Designing a nanobody against a bacterial stress-response A/B barrel domain-containing protein

Target sequence: MKALLTLTATLLLMLTSAQAADAPYRHVVFFKFKDSASAEQVNGIETAFAELAKKIDTVKGFEWGTNVSPEGLDDGFTHCFFVTFADKAGLEAYLPHAAHQEFVGRLKPLLDKVCVLDYVAR

Starting nanobody, numbered sequentially along the chain: QVKLEESGGGLVQAGGSLRLSCAASGSISDFYDMGWFRQAPGKEREFVADIKLSDGSTYYADSVKGRFTIYRDNYKNTVYLQMNSLKPEDTAVYYCNALDKNNLRLYWGQGTQVTVSS

Predicted starting complex, target first:
């Protein structure tokens, strides 16, 4: 009786742990820069974001690109940055991180618009 | 168009205090966040403090932590920056910033001068 209950509890913990590890947290950011932002200033932000992703150890993945959508449904957004964390706690450590605050300080004066979508991968 | 108006700047001696105000046209519930940036002569504009208006979460630059406090008053449609233990290095034009919920655009105030004498 005790040995059987111990085996079933161990198996259940293994199954619940495996399921929890498969649900990454995505932080997806869209920018439109001010018309007054130079190409050099925009390129500086692109480079700085990539360096930020390397500086913060809760960032597990990073990808970005410029908008090439042909449909006219993008509301003028020009950039997408796609940041992956292991879980929500990773984002919660990222947001107040000193490197992130410094990046935001460089970024916001150049932005016209920003949109953020956060989701748990399905 | 959103209008942000800063006030409360001035001349103060080192160790002193000031409170900056940023009044928004309409309701501050129309924003995702509001915050403060500053720019000293010849320098880039830098982040100071931010408040998320959905849950009241606050964020601070390391250089001001423990000295500055950002908070809101929904009744007056205003966000405040309480600045204590001021240093000459805090001398700058302070700008209010907000992210509008409706159009996702960033808006800025005109700035208010803070001068900290040694």
């Amino acid at each position: 009786m005790k040995a059987l209950l111990t085996l079933t509890a161990t198996l259940l913990l293994m199954l619940t742990s495996a399921q929890a590890a498969d649900a990454p947290y995505r932080h997806v950011v869209f920018f439109k820069f001010k018309d007054s932002a130079s190409a050099e200033q925009v390129n500086g932000i692109e480079t700085a974001f990539a360096e930020l992703a390397k500086k913060i150890d809760t960032v597990k993945g990073f990808e970005w690109g410029t908008n090439v959508s042909p449909e006219g449904l993008d509301d003028g957004f020009t950039h997408c940055f796609f940041v992956t964390f292991a879980d929500k706690a990773g984002l919660e450590a990222y947001l107040p991180h000193a490197a992130h605050q410094e990046f935001v300080g460089r970024l916001k004066p150049l932005l016209d618009k920003v949109c953020v979508l956060d989701y748990v991968a399905r | 168009q959103v209008k942000l108006e800063e006030s409360g700047g001035g001349l103060v001696q080192a160790g002193g205090s000031l409170r900056l105000s940023c009044a928004a046209s309409g309701s501050i519930s129309d924003f995702y966040d509001m915050g403060w940036f500053r720019q000293a002569p010849g320098k880039e504009r830098e982040f100071v403090a931010d408040i998320k208006l959905s849950d009241g979460s606050t964020y601070y630059a390391d250089s001001v932590k423990g000295r500055f406090t950002i908070y809101r008053d929904n009744y007056k449609n205003t966000v405040y920056l309480q600045m204590n233990s001021l240093k000459p290095e805090d001398t700058a034009v302070y700008y209010c910033n907000a992210l509008d919920k409706n159009n996702l655009r960033l808006y800025w105030g005109q700035g208010t001068q803070v001068t900290v004498s040694s």

Every structure and every effect on binding described here comes from computation, not experiment.

Design 1. Re: L104P, R105E and L106E on this binder, it is predicted to bind much more loosely than the starting sequence, with no reliable pose. In the parent's CDR3, Leu104 and Leu106 form backbone hydrogen bonds with target Val114 and Asp112, and Arg105 forms a salt bridge with Asp112. Proline lacks a backbone NH, Glu105 could repel Asp112, and Glu106 puts charge into a packing site. Any of these might be responsible.

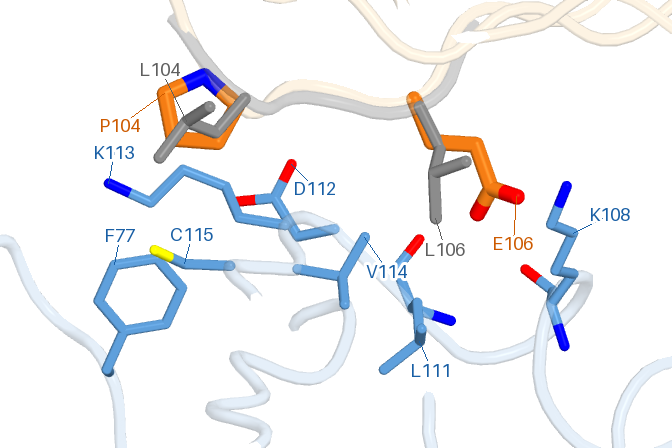
L104P and L106E laid onto the parent's pose near target Lys108, Leu111, Asp112 and Val114, with old side chains gray, new ones orange and target residues blue. These views use one predicted model apiece and draw its polar contacts as dashes; the text goes by what most predictions agree on, which may be fewer bonds.

Design 2. The predicted verdict on L99S is essentially unchanged binding. Leu99 in CDR3 packs against target Val114, whereas the small, polar serine only grazes target Lys108. Binder Leu106 meanwhile picks up contact with target Lys113. The Leu99 contact appears dispensable, and the parent sequence stays.

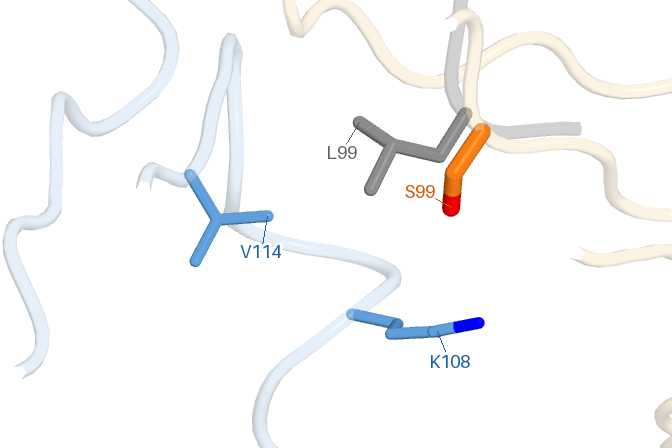
L99S with target Lys108 and Val114.

Design 3. Carrying L106A, the binder is predicted to be far weaker than the parent sequence. Leu106 lies against target Lys108 and Leu111, and with alanine no convincing complex emerges. Alanine can still make backbone hydrogen bonds, so the likely loss is the nonpolar bulk that covers the target's leucine and the hydrocarbon stem of its lysine.

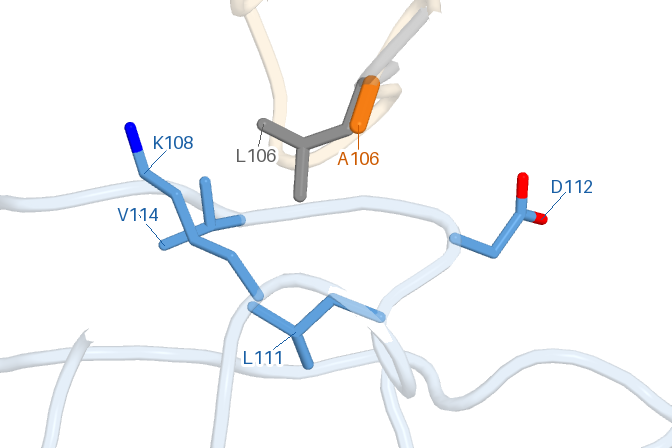
L106A laid onto the parent's pose, with target Lys108, Leu111, Asp112 and Val114.

Design 4. Computationally, the binder carrying L99P, N103K and L104I compares very unfavorably with the parent sequence, and its placement is uncertain. In the parent, Leu99 touches target Val114, Asn103 brushes Lys113, and Leu104 rests on Phe77 and Cys115. Proline may distort CDR3, and Lys103 may repel the target's lysine, but the three effects cannot be separated.

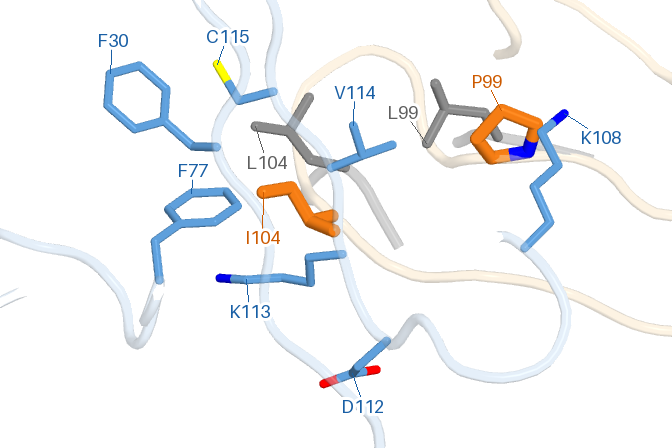
L104I and L99P laid onto the parent's pose, near target Phe77, Lys108, Val114 and Cys115.

Design 5. Binding under Y59M, L104I and R105N is predicted to be severely impaired. Tyr59 in CDR2 originally packs against target Leu95 and Pro96, while Leu104 and Arg105 sit along the target's strand. No dependable pose shows what the new side chains do. Losing the charge that pairs with target Asp112 is one plausible cause.

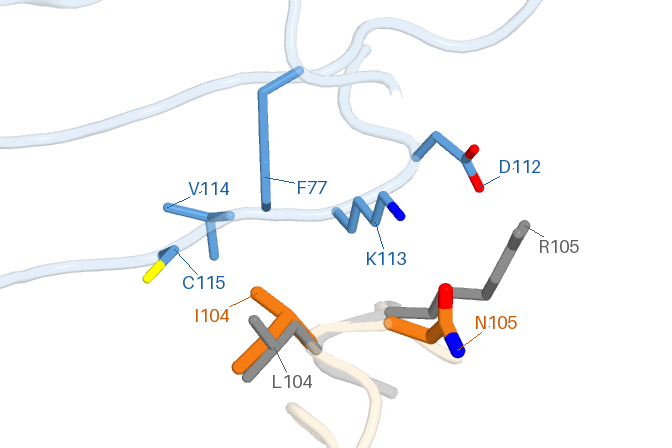
L104I and R105N with target Phe77, Asp112, Lys113, Val114 and Cys115.

Design 6. Re: N103S on this binder, it is predicted to bind more tightly. Serine, like the asparagine before it, makes only glancing contact with target Lys113. Framework Phe47 gains packing against target Gly105, which may reflect a small shift in seating, but the local contacts do not explain the gain. N103S enters the parent sequence.

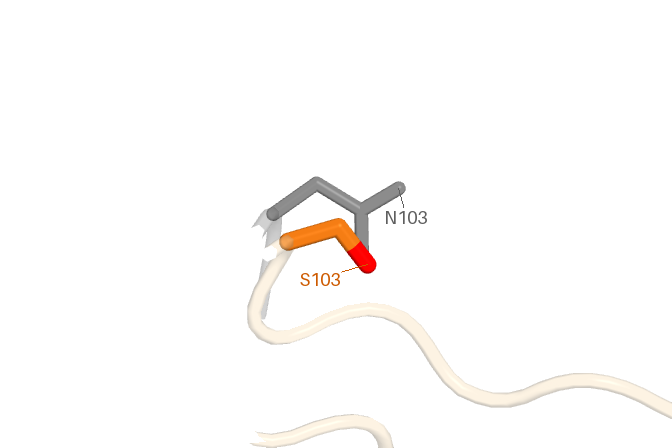
N103S, with no target residue close enough to be drawn.

Design 7. The predicted verdict on R105N is greatly reduced binding. Arg105 forms a salt bridge with target Asp112 and packs along Lys113, despite the nearby positive charges of target Lys32 and Lys113. With the shorter, neutral asparagine, the binder finds no well-defined position. Arginine's reach and charge seem to outweigh any repulsion, and this replacement alone could account for design 5.

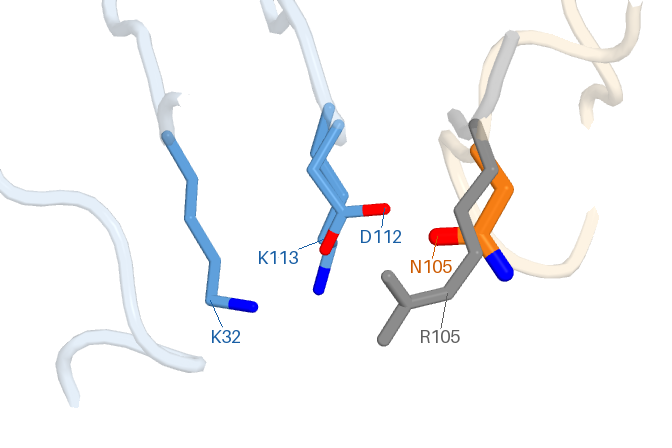
R105N with target Lys32, Asp112 and Lys113.

Design 8. Carrying L53I, the binder is predicted to be stronger than the parent sequence. Neither leucine nor isoleucine at this CDR2 position keeps in contact with the target, so the interface offers no explanation. An effect of the β-branched side chain on loop shape is conceivable. L53I is carried forward alongside N103S.

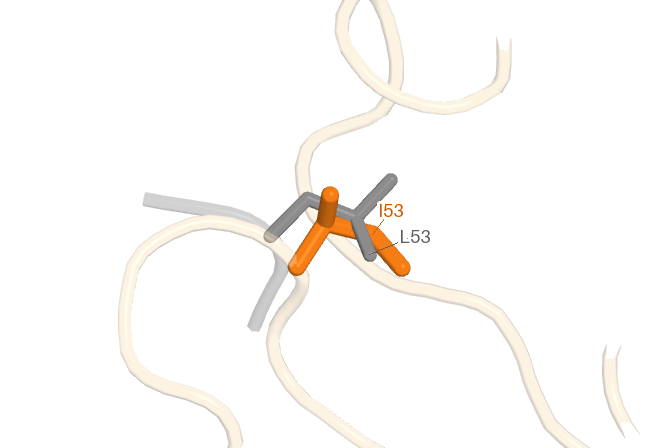
L53I, with no target residue near enough to be shown.

Design 9. Computationally, the binder carrying D33R, Y59L and L104S binds far less favorably than the parent sequence. Arg33 in CDR1 loses the salt bridge that aspartate makes with target Lys108. Position 59 moves from target Gln101, its partner in the current parent, to Pro96. Ser104 keeps the backbone bond to target Val114 but leaves Cys115.

Other contacts shift too: binder Leu106 comes off target Lys108, while framework Glu44 gains a salt bridge with target Arg106. Reversing the charge beside Lys108 is a reasonable suspect, though it is not tested alone.

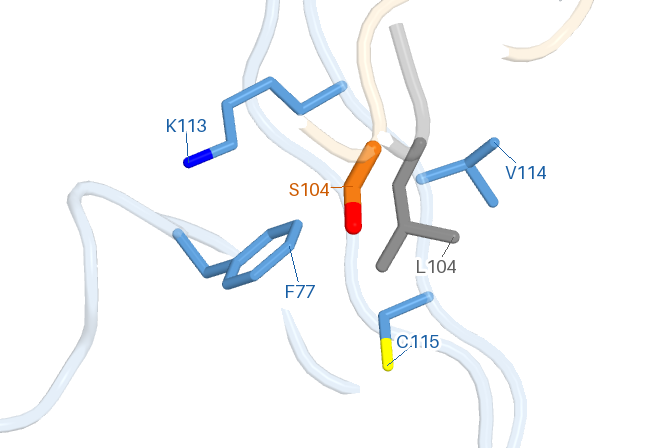
L104S with target Phe77, Lys113, Val114 and Cys115.

Design 10. Binding under L106A, now in the updated parent sequence, is predicted to be strongly impaired. This time there is a pose to read. Ala106 keeps the backbone hydrogen bond to target Asp112 but loses leucine's packing against Lys108, Leu111 and Lys113. A hydrogen bond gained between binder Asn97 and target Lys108 does not compensate. As in design 3, the side chain itself appears to matter.

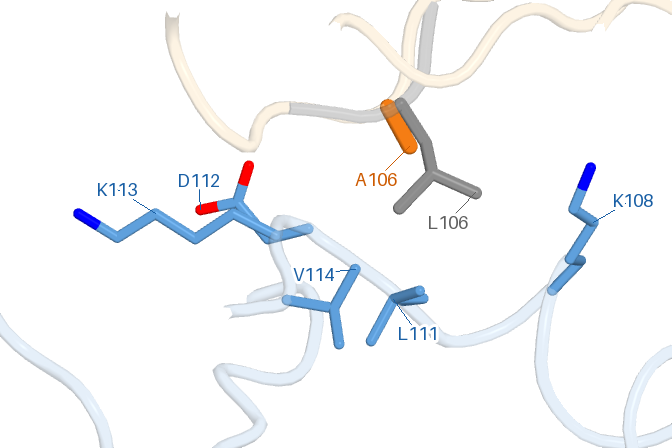
L106A with target Lys108, Leu111, Asp112, Lys113 and Val114.

Design 11. Re: N97I on this binder, it is predicted to bind much more loosely, without a trustworthy pose. Asn97, at the base of CDR3, only skims target Lys108 in this parent, although it hydrogen-bonds to that lysine in the starting design. Isoleucine cannot accept such a bond and may crowd the charged group or disturb the loop. A light contact need not mean a freely replaceable residue.

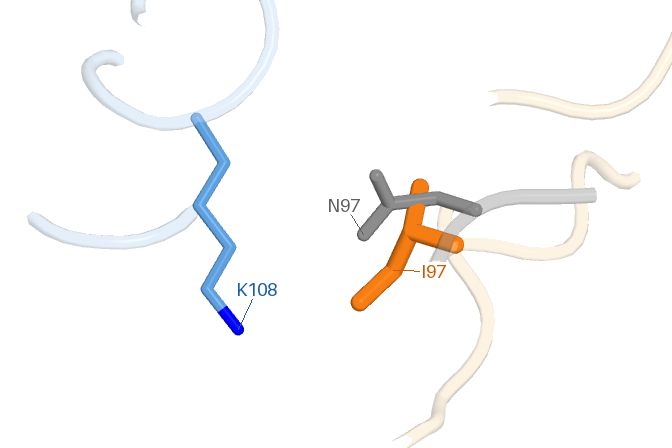
N97I with target Lys108.

Design 12. The predicted verdict on Y59Q, L99S and L104P is sharply reduced binding. The parent residues contact target Gln101, Val114 and Cys115, but the variant cannot be placed with confidence. L99S is tolerated alone in design 2, which turns suspicion toward the others. Proline could disrupt backbone pairing with target Val114, though neither design containing it isolates that effect.

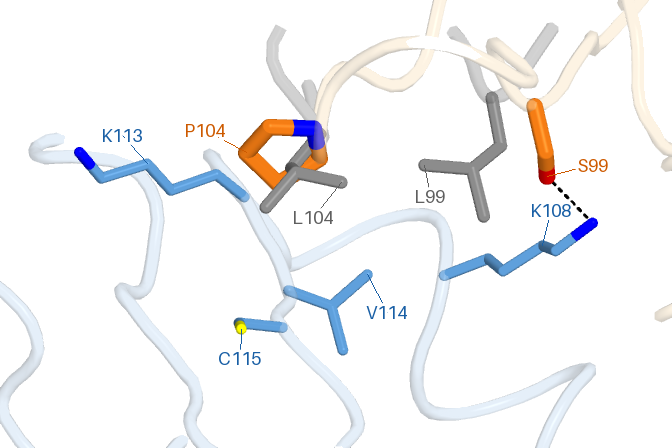
L104P and L99S with target Lys108, Lys113, Val114 and Cys115.

Design 13. Carrying D33W, L104H and R105N, the binder is predicted to be much weaker than the parent sequence, and its docking is unresolved. The replacements remove the charged partners of target Lys108 and Asp112 and change the side chain beside Cys115. Since R105N is very damaging by itself, we learn little about the tryptophan or histidine.

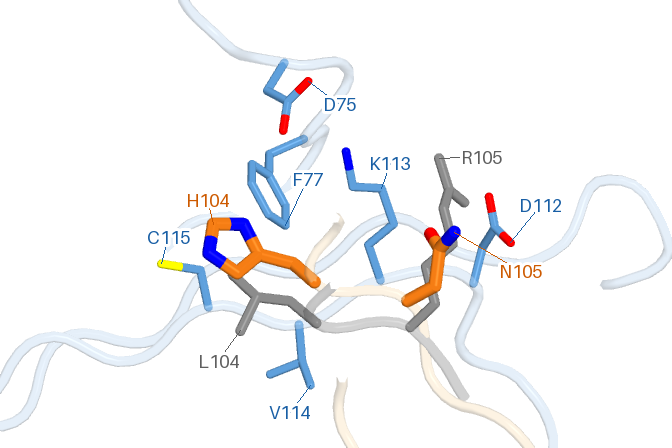
L104H and R105N with target Asp75, Phe77, Asp112, Lys113, Val114 and Cys115.

Design 14. Computationally, the binder carrying Y59G binds comparably to the parent sequence. Tyrosine packs against Gln101 on the target's helix, and glycine makes no lasting contact. Removing the whole ring at little cost suggests that this contact contributes little. The parent keeps Tyr59.

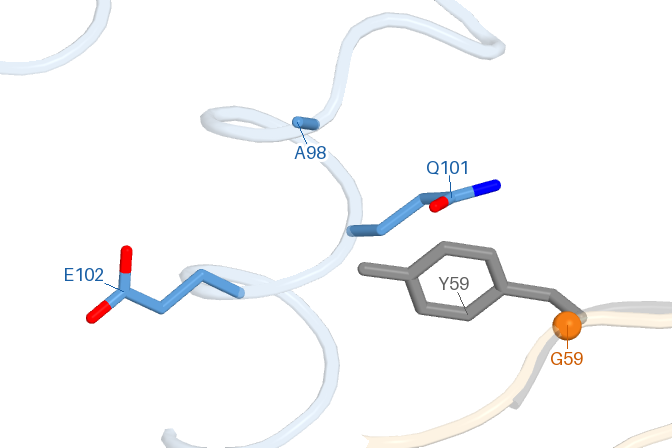
Y59G with target Ala98, Gln101 and Glu102.

Design 15. Binding under L104I is predicted to be preserved at about the parent's level. Isoleucine retains the backbone bond to target Val114 and extends the packing from Cys115 to Phe77, Lys113 and Val114. Binder Asn97 also hydrogen-bonds to target Lys108. The added contacts bring no clear benefit, so the replacement is not kept. Its tolerance here suggests that designs 4 and 5 suffer from their other changes.

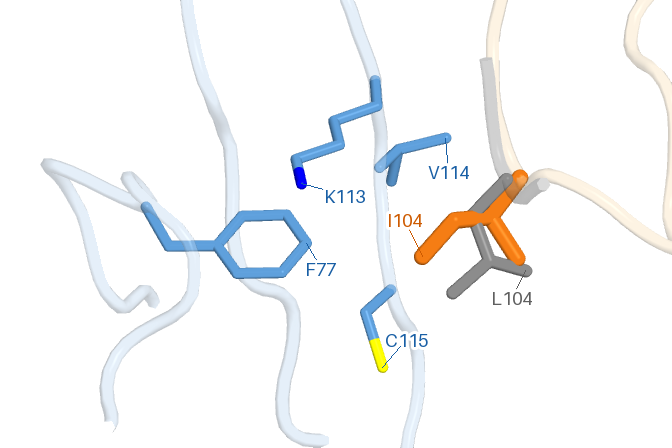
L104I with target Phe77, Lys113, Val114 and Cys115.

Design 16. Re: L104G on this binder, it is predicted to bind more tightly. Glycine gives up leucine's packing against target Cys115 and keeps only the backbone hydrogen bond to Val114. Together with design 15, this suggests that position 104 works mainly through its backbone. Glycine's conformational freedom may ease the pairing, although the contacts do not establish that. L104G joins the parent sequence.

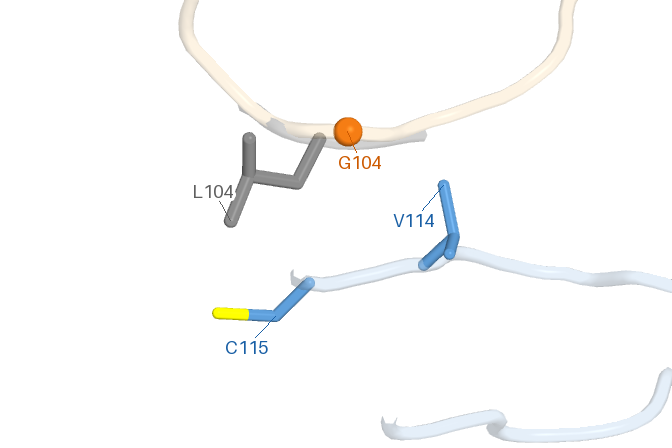
L104G with target Val114 and Cys115.

Design 17. The predicted verdict on Y59W is binding that is about unchanged. Tryptophan rests on target Gln101 as tyrosine does, and binder Asn97 gains its hydrogen bond to target Lys108. Neither enlarging nor removing the ring makes much difference, so position 59 appears permissive. Tyr59 remains.

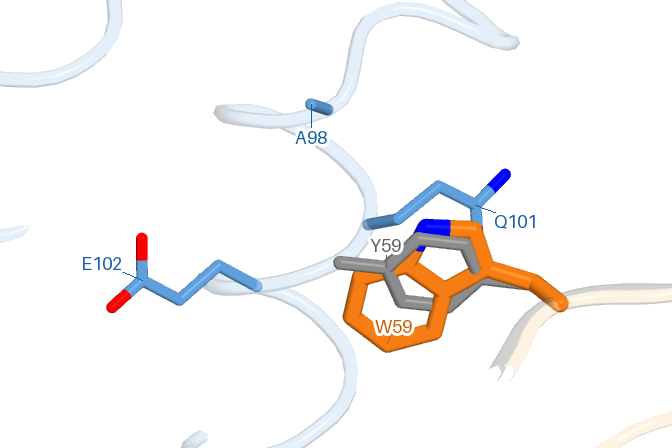
Y59W with target Ala98, Gln101 and Glu102.

Design 18. Carrying D50T, D100R and S103D, the binder is predicted to be stronger than the parent sequence. In CDR2, Asp50 grazes target Lys108, whereas Thr50 grazes Gln101. Position 100 in CDR3 has no steady target partner before or after. Asp103 lightly touches target Lys113, as serine does, and also Val114. Its negative charge may suit that lysine, but no salt bridge appears.

Elsewhere, binder Asn97 hydrogen-bonds to target Lys108, and binder Arg105 is no longer close to target Lys32. No single replacement can take the credit, and all three are kept.

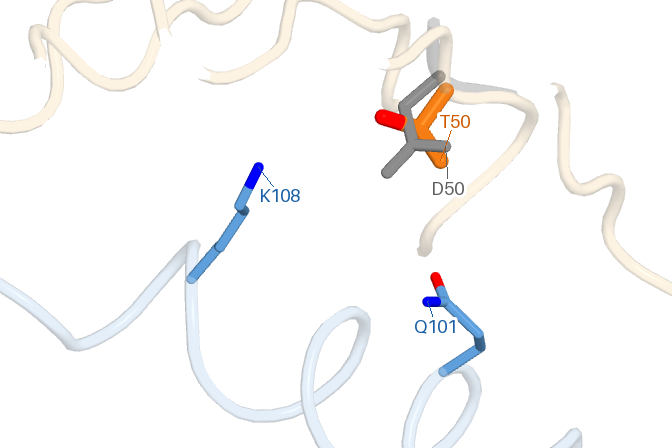
D50T with target Gln101 and Lys108.

Design 18 is the best overall, with a confidently modelled interface and far better predicted binding than the start. Relative to the starting sequence, it carries D50T, L53I, D100R, N103D and L104G.

Final sequence: QVKLEESGGGLVQAGGSLRLSCAASGSISDFYDMGWFRQAPGKEREFVATIKISDGSTYYADSVKGRFTIYRDNYKNTVYLQMNSLKPEDTAVYYCNALRKNDGRLYWGQGTQVTVSS

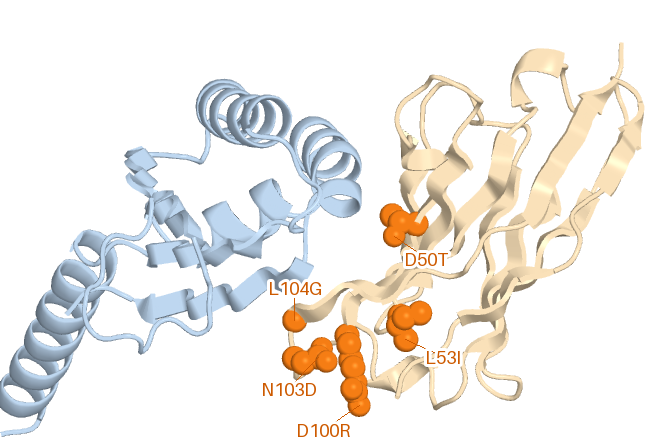
The whole final complex, with the target pale blue, the binder pale orange and side chains that differ from the start as orange spheres.

The predictions favor a binder whose CDR3 pairs with the target's strand through backbone hydrogen bonds, from position 104 to Val114 and from position 106 to Asp112. Glycine is the best residue tested at 104. Position 105 favors a long, positive arginine to meet target Asp112, and 106 favors the nonpolar bulk of leucine against target Lys108 and Leu111. That lysine also receives polar partners in binder Asn97 and Asp33, although Asp33 is never varied alone.

Framework Phe37, Arg45, Phe47 and Trp108 cover the target's helix around Gly105, Lys108 and Pro109, but their preferences are untested. Binder positions 59 and 99 tolerate the single replacements tried, while the gains at 53 and 103 come with little or no direct contact. The predictions argue against alanine at 106, asparagine at 105 and isoleucine at 97 and, less certainly, against proline in CDR3 or loss of the negative charge at 33.